Interviewer: The target is an HPt domain-containing protein from Flavobacteriaceae: MEKPNLNYINNLSGNDDAFRGKIINTLKKELPKEVKEYYDQIEKGYFTEAAQIIHKIKHKIGIMGMEKSYYLTEEFERNLKNQSADSNAELKVEFNKILSTMQDFVDSL

The starting binder is a nanobody, numbered sequentially along its chain: ELQLVESGGGLVQAGGSLTVSCAASGRTIEKLWLGWSRQAPGKERELVAVITPEGTTFYADTVKGRFTISRDNAKNTLYLQMNSLKPEDTAMYYCAAVEPFSPKYVYWGQGTQVTVSG

Modelled complex:
């Protein structure tokens, strides 16, 4: 499994621990809400709305350095915008794993 | 390759306002985390403000309420509006961009000088 990291955040913030903490605290606050909203939208079949939430999550995946997960998420986002049902089943399962990994990582910070 | 060029620095009186800009080229900034850092003489570079691709902003406590970071994706430009300037805001201001999956992690501009007198 691809593992998240703080390399980008650390390089951006340098030795500014207070500012790094602000960024991390925002991830801890926003990610659970976005994940909850994603599951709510996908359960209701609101695929365009789910893709909008996935877009926000995708950029968090990017800042946490998960390259394979980022491109997988981008494909899933695109497919939901196009409402392609068959290819979404596998991507949906993989995206759920990415979300769980991200939440565990962010919770551990 | 992403290139960042700051402009708009200068000399301003305490209590005044100034906007600095960062023009990006080589790629679009739409998907990037962007920021402003500053470095005063004899001090370490400190992060001042960050804006995410989604538009969420972060500010250092020393500038919160006085500085506003913004971006214009169509013009490929990052801005920092600085109000109620103080002599302690005197520094070289650098823009930054986080390019995901890049060996450099973060790209920096060459800086623009802001000097606050009084």

Where do they meet?

Designer: On a mostly helical surface. The binder's CDR2 and nearby framework cover target L12, F19 and I23, CDR1 lies against target H59 and I63, and CDR3 reaches target Y8 and the stretch from G62 to Y71. These structures are modeled, so every binding effect is a prediction, not a measurement.

Interviewer: One candidate combines W33E and F58Y. Binder W33 touches target I23 and I63, and binder F58 touches target F19, K22, I23 and T26. What's the binding verdict?

Designer: Unfavorable, with much weaker predicted binding. No reliable pose emerges. A charge beside the target's isoleucines is a plausible cause, but the substitutions aren't separated.

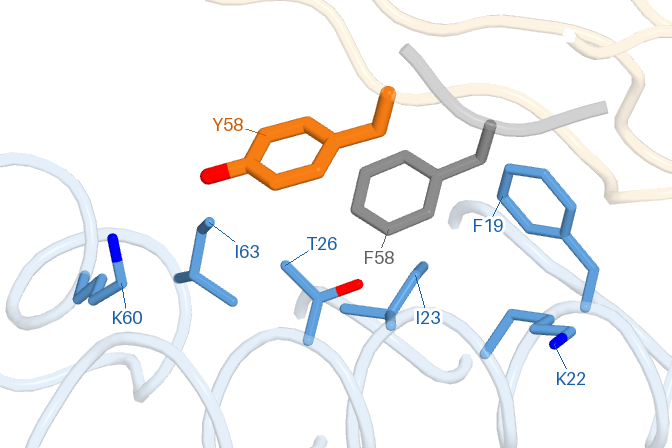
F58Y near target F19, K22, I23 and T26, with the old side chain gray, the new one orange and target residues blue. Only one of the repeated predictions is pictured each time, with dashes for its possible hydrogen bonds; the description keeps to bonds found in a majority of the models.

Interviewer: Take V50W, P100L, F101Q and V106L. Binder V50 touches target L12 and F19, P100 target G62, and V106 target N11 and L12. Binder F101 rests on target G62, G65, M66, E67, Y70 and Y71, with a backbone hydrogen bond to Y8. Can this candidate out-bind the current lead?

Designer: No, it is predicted to fall far short, and its placement is uncertain. Larger side chains may crowd target L12, though no single substitution can be blamed.

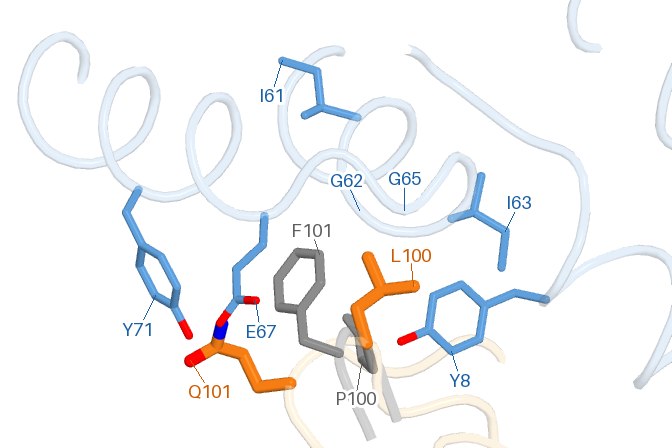
F101Q and P100L, overlaid on the earlier design's pose, near target Y8, G62 and E67.

Interviewer: Binder E54 lies against target K56 and H59. Describe the change in predicted affinity with E54L.

Designer: Predicted affinity falls. Leucine touches target H55 and H59 but leaves K56, and binder K31 loses target H59. This polar, basic patch probably suits a carboxylate better than a hydrocarbon.

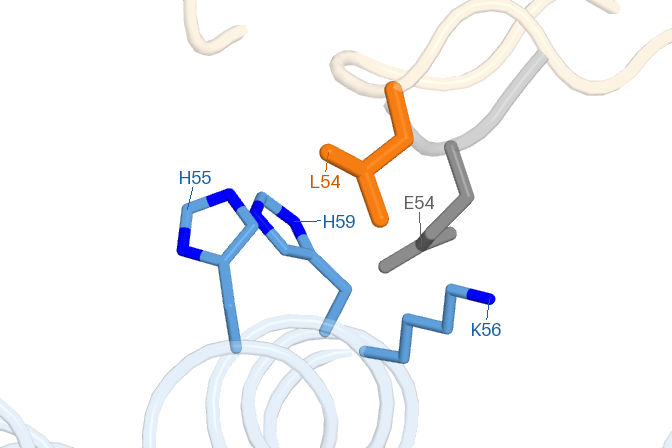
E54L beside target H55, K56 and H59.

Interviewer: W33F and F101N change the rings on target I23 and I63 and on the G62 to Y71 stretch. Is binding lost?

Designer: Yes, predicted binding declines sharply. There is no dependable pose to inspect, but shrinking both side chains may remove too much nonpolar surface.

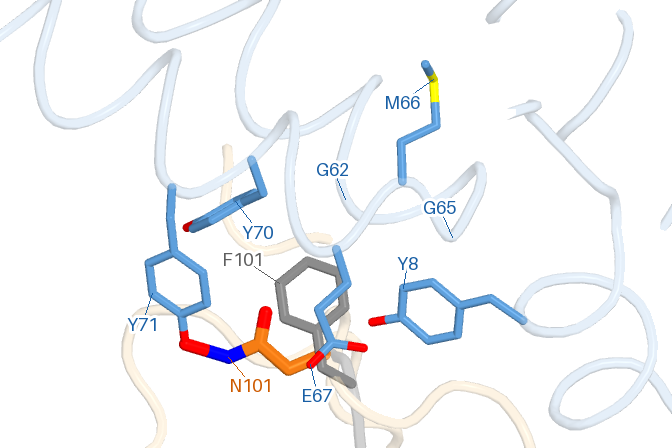
F101N near target Y8, G62, E67 and Y70.

Interviewer: Consider F101P, S102H, Y105L and V106D. Beyond binder F101's broad patch, S102 has a backbone hydrogen bond to target Y8, Y105 touches target N7, Y8 and N11, and V106 touches target N11 and L12. Which binds more tightly, this candidate or the current lead?

Designer: Neither; they are predicted to be about equivalent, so the starting design stays. Proline keeps target E67, Y70 and Y71, the backbone bonds to target Y8 survive, and binder L105 and D106 hydrogen-bond to target N11. Those gains may offset the lost packing.

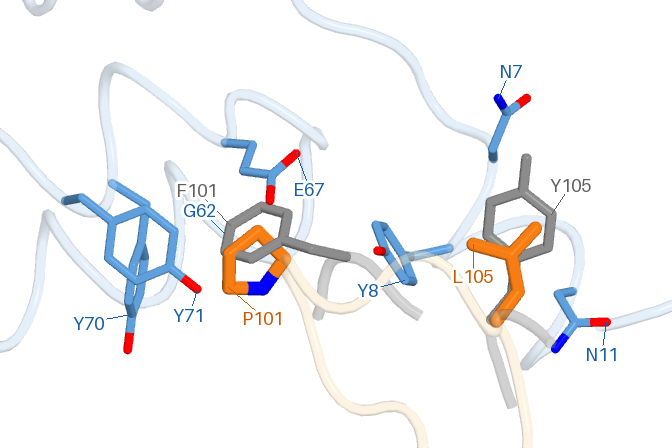
F101P and Y105L near target Y8, N11, E67 and Y70.

Interviewer: Assess whether F58D, replacing the ring on target F19, K22, I23 and T26, damages binding.

Designer: It does; predicted binding suffers. Aspartate keeps target F19 and K22 but loses I23 and T26. It seems too short and polar for this largely nonpolar patch, despite the nearby lysine.

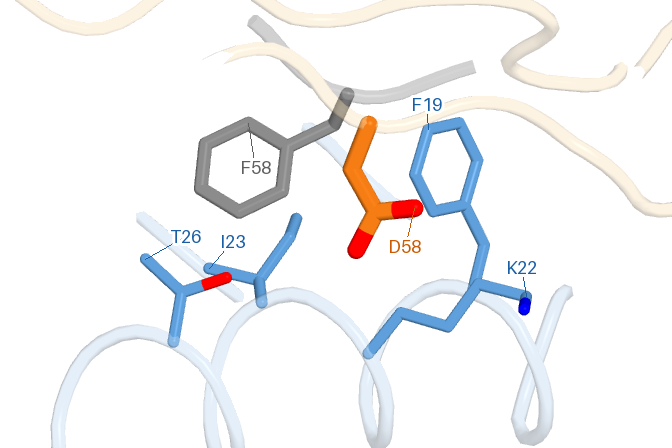
F58D beside target F19, K22, I23 and T26.

Interviewer: Now Y59V, F101N, S102D and Y105F. Binder Y59 only grazes target F19 and K22, while the others gather around target Y8, with F101 extending to target Y71. What's the verdict?

Designer: Unfavorable: binding is expected to be much weaker, and no convincing pose forms. Both candidates containing F101N fare badly, which casts suspicion on it without isolating it.

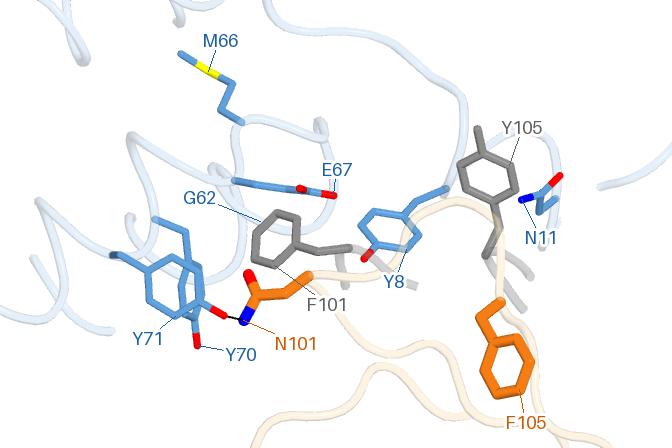
F101N and Y105F near target Y8, N11, G62 and Y70.

Interviewer: Binder K31 touches target H59 and forms a salt bridge with target E74, but sits near the positive target K58. Can K31D out-bind the current lead?

Designer: Yes, it is predicted to, and it becomes the current lead. Aspartate still touches target H59 and now hydrogen-bonds to it, as does binder E54. Those bonds and relief from charge repulsion probably outweigh the lost salt bridge.

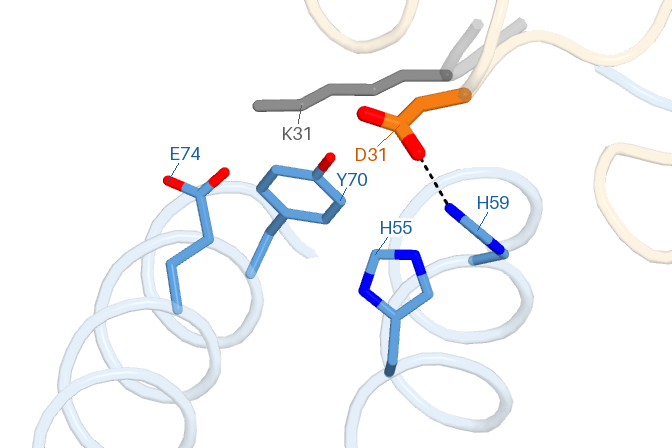
K31D near target H55, H59, Y70 and E74.

Interviewer: D31L replaces that hydrogen-bonding partner of target H59. How does predicted affinity change?

Designer: Predicted affinity falls steeply. Leucine still touches the histidine but cannot hydrogen-bond through its side chain, suggesting that contact alone is insufficient here.

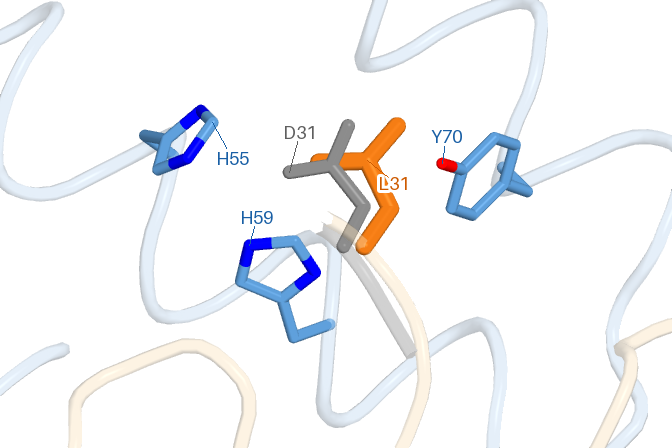
D31L near target H55, H59 and Y70.

Interviewer: Take Y59F, A96R, V98A and S102T. Binder Y59 now has a backbone hydrogen bond to target K22, A96 grazes target L12, V98 touches target Y8, L12 and I63, and S102 grazes target Y8. Is binding lost?

Designer: Yes, modeled binding declines greatly. Binder F59 keeps its bond, and T102 has no lasting contact. Arginine bonds to the target backbone at N11 and L12, while alanine keeps Y8 but loses L12 and I63. Thinning that hydrophobic cluster while adding a bulky charge may be the cost.

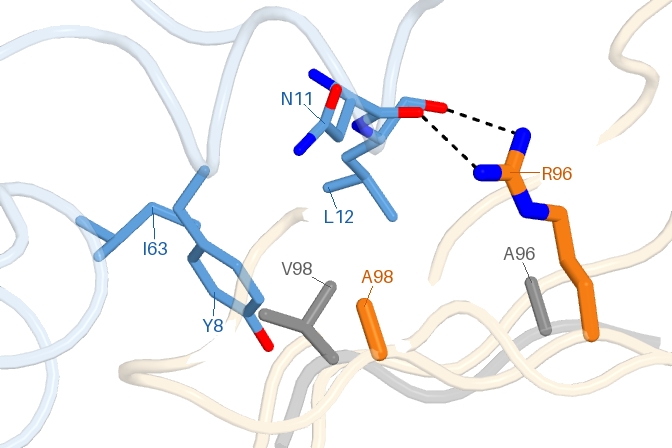
V98A and A96R near target Y8, N11, L12 and I63.

Interviewer: With W33Y and E54D, the old tryptophan touches target I23 and I63, and the old glutamate touches target K56 and bonds to H59. Which binds more tightly, candidate or current lead?

Designer: The current lead, by a wide predicted margin. Tyrosine touches target L12 and I63, while aspartate only brushes target K56 and loses H59. The shorter acid may lack the necessary reach, although its effect isn't isolated.

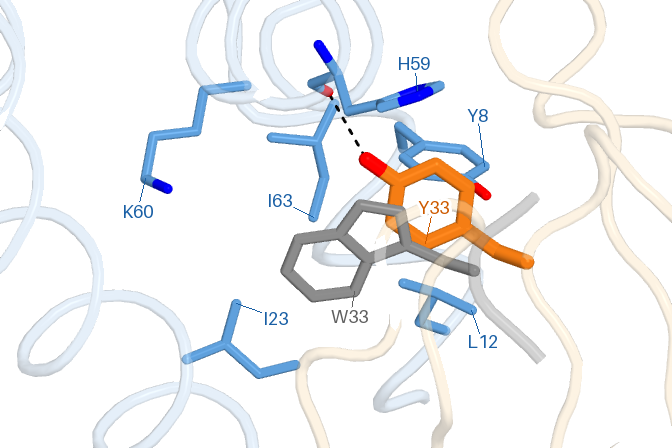
W33Y near target L12, I23, H59 and I63.

Interviewer: W33D and E54Y alter those same contacts with the target's isoleucines and basic patch. Do they damage binding?

Designer: They do; predicted binding suffers badly, with no trustworthy pose. As with W33E, an acid facing nonpolar residues is a reasonable suspect, but losing the glutamate could matter too.

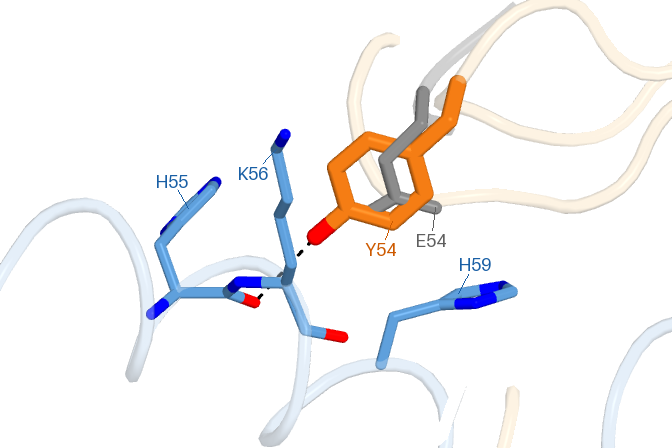
E54Y beside target H55, K56 and H59.

Interviewer: Consider F58I and P100Y. Binder F58 covers target F19, K22, I23 and T26, and binder P100 touches target G62. What's the verdict?

Designer: Favorable, with stronger predicted binding, so both join D31 in the current lead. Isoleucine keeps the phenylalanine's partners, tyrosine adds target Y70, and binder W33 gains target L27. A better fit at 58 or wider coverage at 100 could explain it.

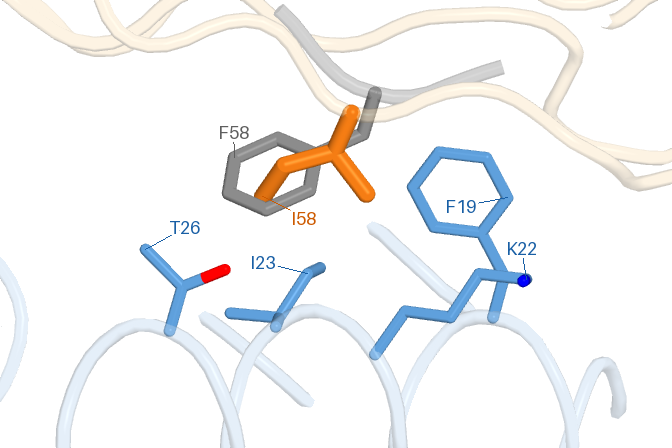
F58I beside target F19, K22, I23 and T26.

Interviewer: I58W puts a large ring on that same patch around target F19 and I23. Can it out-bind the current lead?

Designer: No, it falls far short in the prediction. Tryptophan hydrogen-bonds to target T26 but leaves K22, and the binder's contacts with target D16, L27 and E30 disappear. Despite gains elsewhere, its bulk may shift the interface unfavorably.

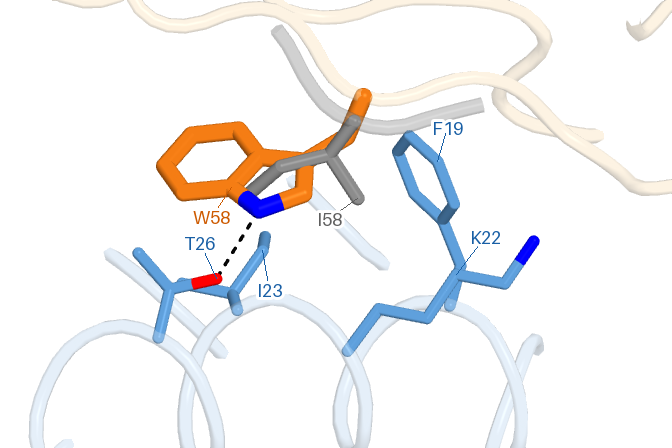
I58W beside target F19, K22, I23 and T26.

Interviewer: Binder Y100 touches target G62 and Y70. Describe the change in affinity with Y100F.

Designer: Predicted affinity holds about steady, and the current lead keeps tyrosine. Phenylalanine retains those partners and adds target H59 and I63, so the hydroxyl appears dispensable.

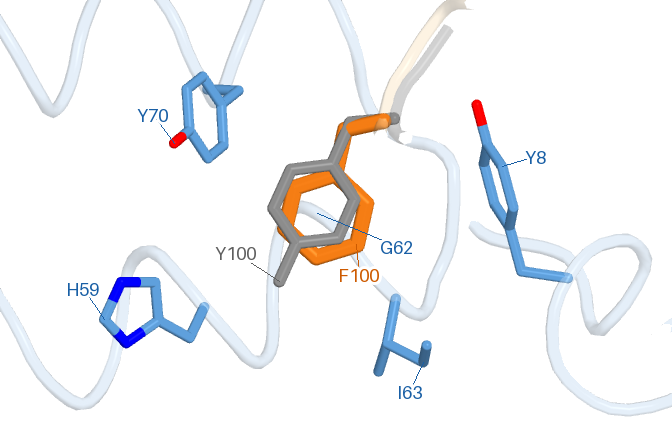
Y100F near target H59, G62, I63 and Y70.

Interviewer: Now W33Y, E99V, Y100P and Y105G. Binder W33 touches target I23, L27 and I63 and bonds to the backbone of H59. Binder E99 grazes target Y8, Y100 touches target G62 and Y70, and Y105 touches target N7, Y8 and N11. Is binding lost?

Designer: No, predicted binding is gained, and this becomes the current lead. Binder Y33 touches target H59 and I63, P100 touches target Y8 and G62, and V98 regains target L12. Binder V99 has no stable contact, and G105 only skims target Y8. The contacts don't readily explain the gain. It does suggest that W33Y's earlier poor showing depends on E54D or other surrounding residues.

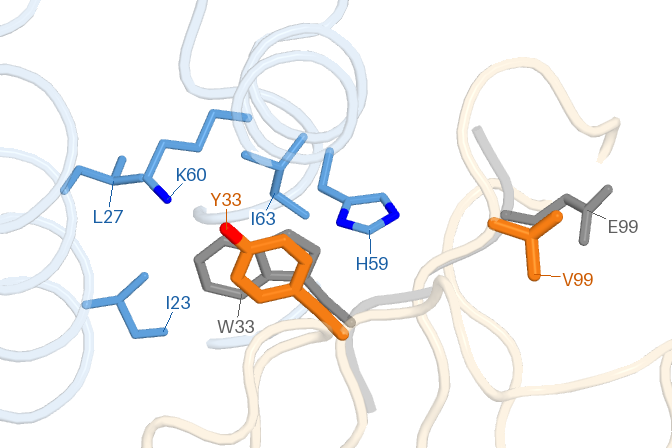
W33Y and E99V, with target I23, L27, H59 and I63.

Interviewer: Take I58M, Y59M, F101Y and G105R. Binder I58 covers the target's F19 patch, which Y59 grazes. Binder F101 touches target G62, G65, M66, E67 and Y70, and G105 skims target Y8. Which binds more tightly, candidate or current lead?

Designer: The current lead is predicted to. The methionines keep their predecessors' contacts and arginine rests on target Y8, but binder Y101 loses target G62, G65 and M66. Its hydroxyl may fit poorly there, though the earlier candidate with P101 loses those contacts and ties, so the cause is uncertain.

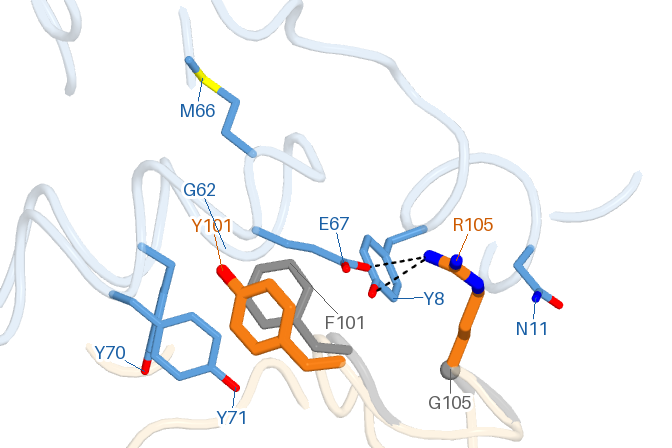
F101Y and G105R near target Y8, G62, E67 and Y70.

Interviewer: Which design is best overall?

Designer: The one carrying K31D, W33Y, F58I, E99V and Y105G, with proline restored at 100. It has a confidently modeled interface and is predicted to bind far better than the start: ELQLVESGGGLVQAGGSLTVSCAASGRTIEDLYLGWSRQAPGKERELVAVITPEGTTIYADTVKGRFTISRDNAKNTLYLQMNSLKPEDTAMYYCAAVVPFSPKGVYWGQGTQVTVSG

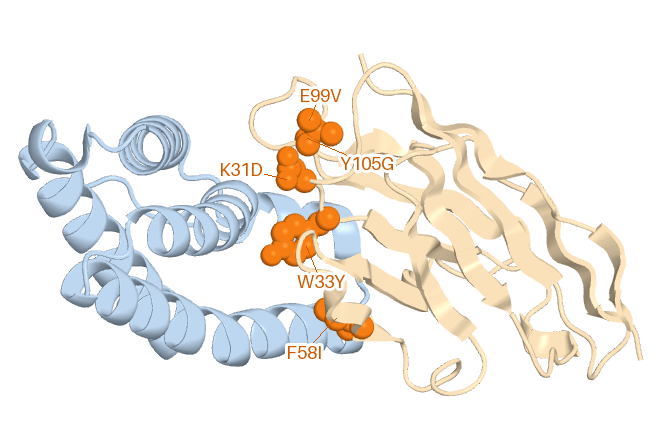
The whole final complex, with the target pale blue, the binder pale orange and side chains that differ from the start as orange spheres.

Interviewer: What does this target want from a binder?

Designer: The predictions favor acidic hydrogen-bonding partners for target H59: aspartate at binder 31, which also reaches target H55, and glutamate at 54, which forms a salt bridge with target K60. They favor a moderately sized hydrophobic residue at 58, such as isoleucine, against target F19 and I23.

With less certainty, since those substitutions come in groups, they favor tyrosine or tryptophan at 33 over target I63, valine at 98 by target L12, and phenylalanine at 101. Binder L47 and D61, never varied, supply framework packing and a salt bridge to target K22. Positions 100 and 105 look more tolerant.

The predictions disfavor leucine at 31 or 54 and aspartate or tryptophan at 58. Candidates with an acid at 33 or an amide at 101 also fare consistently badly.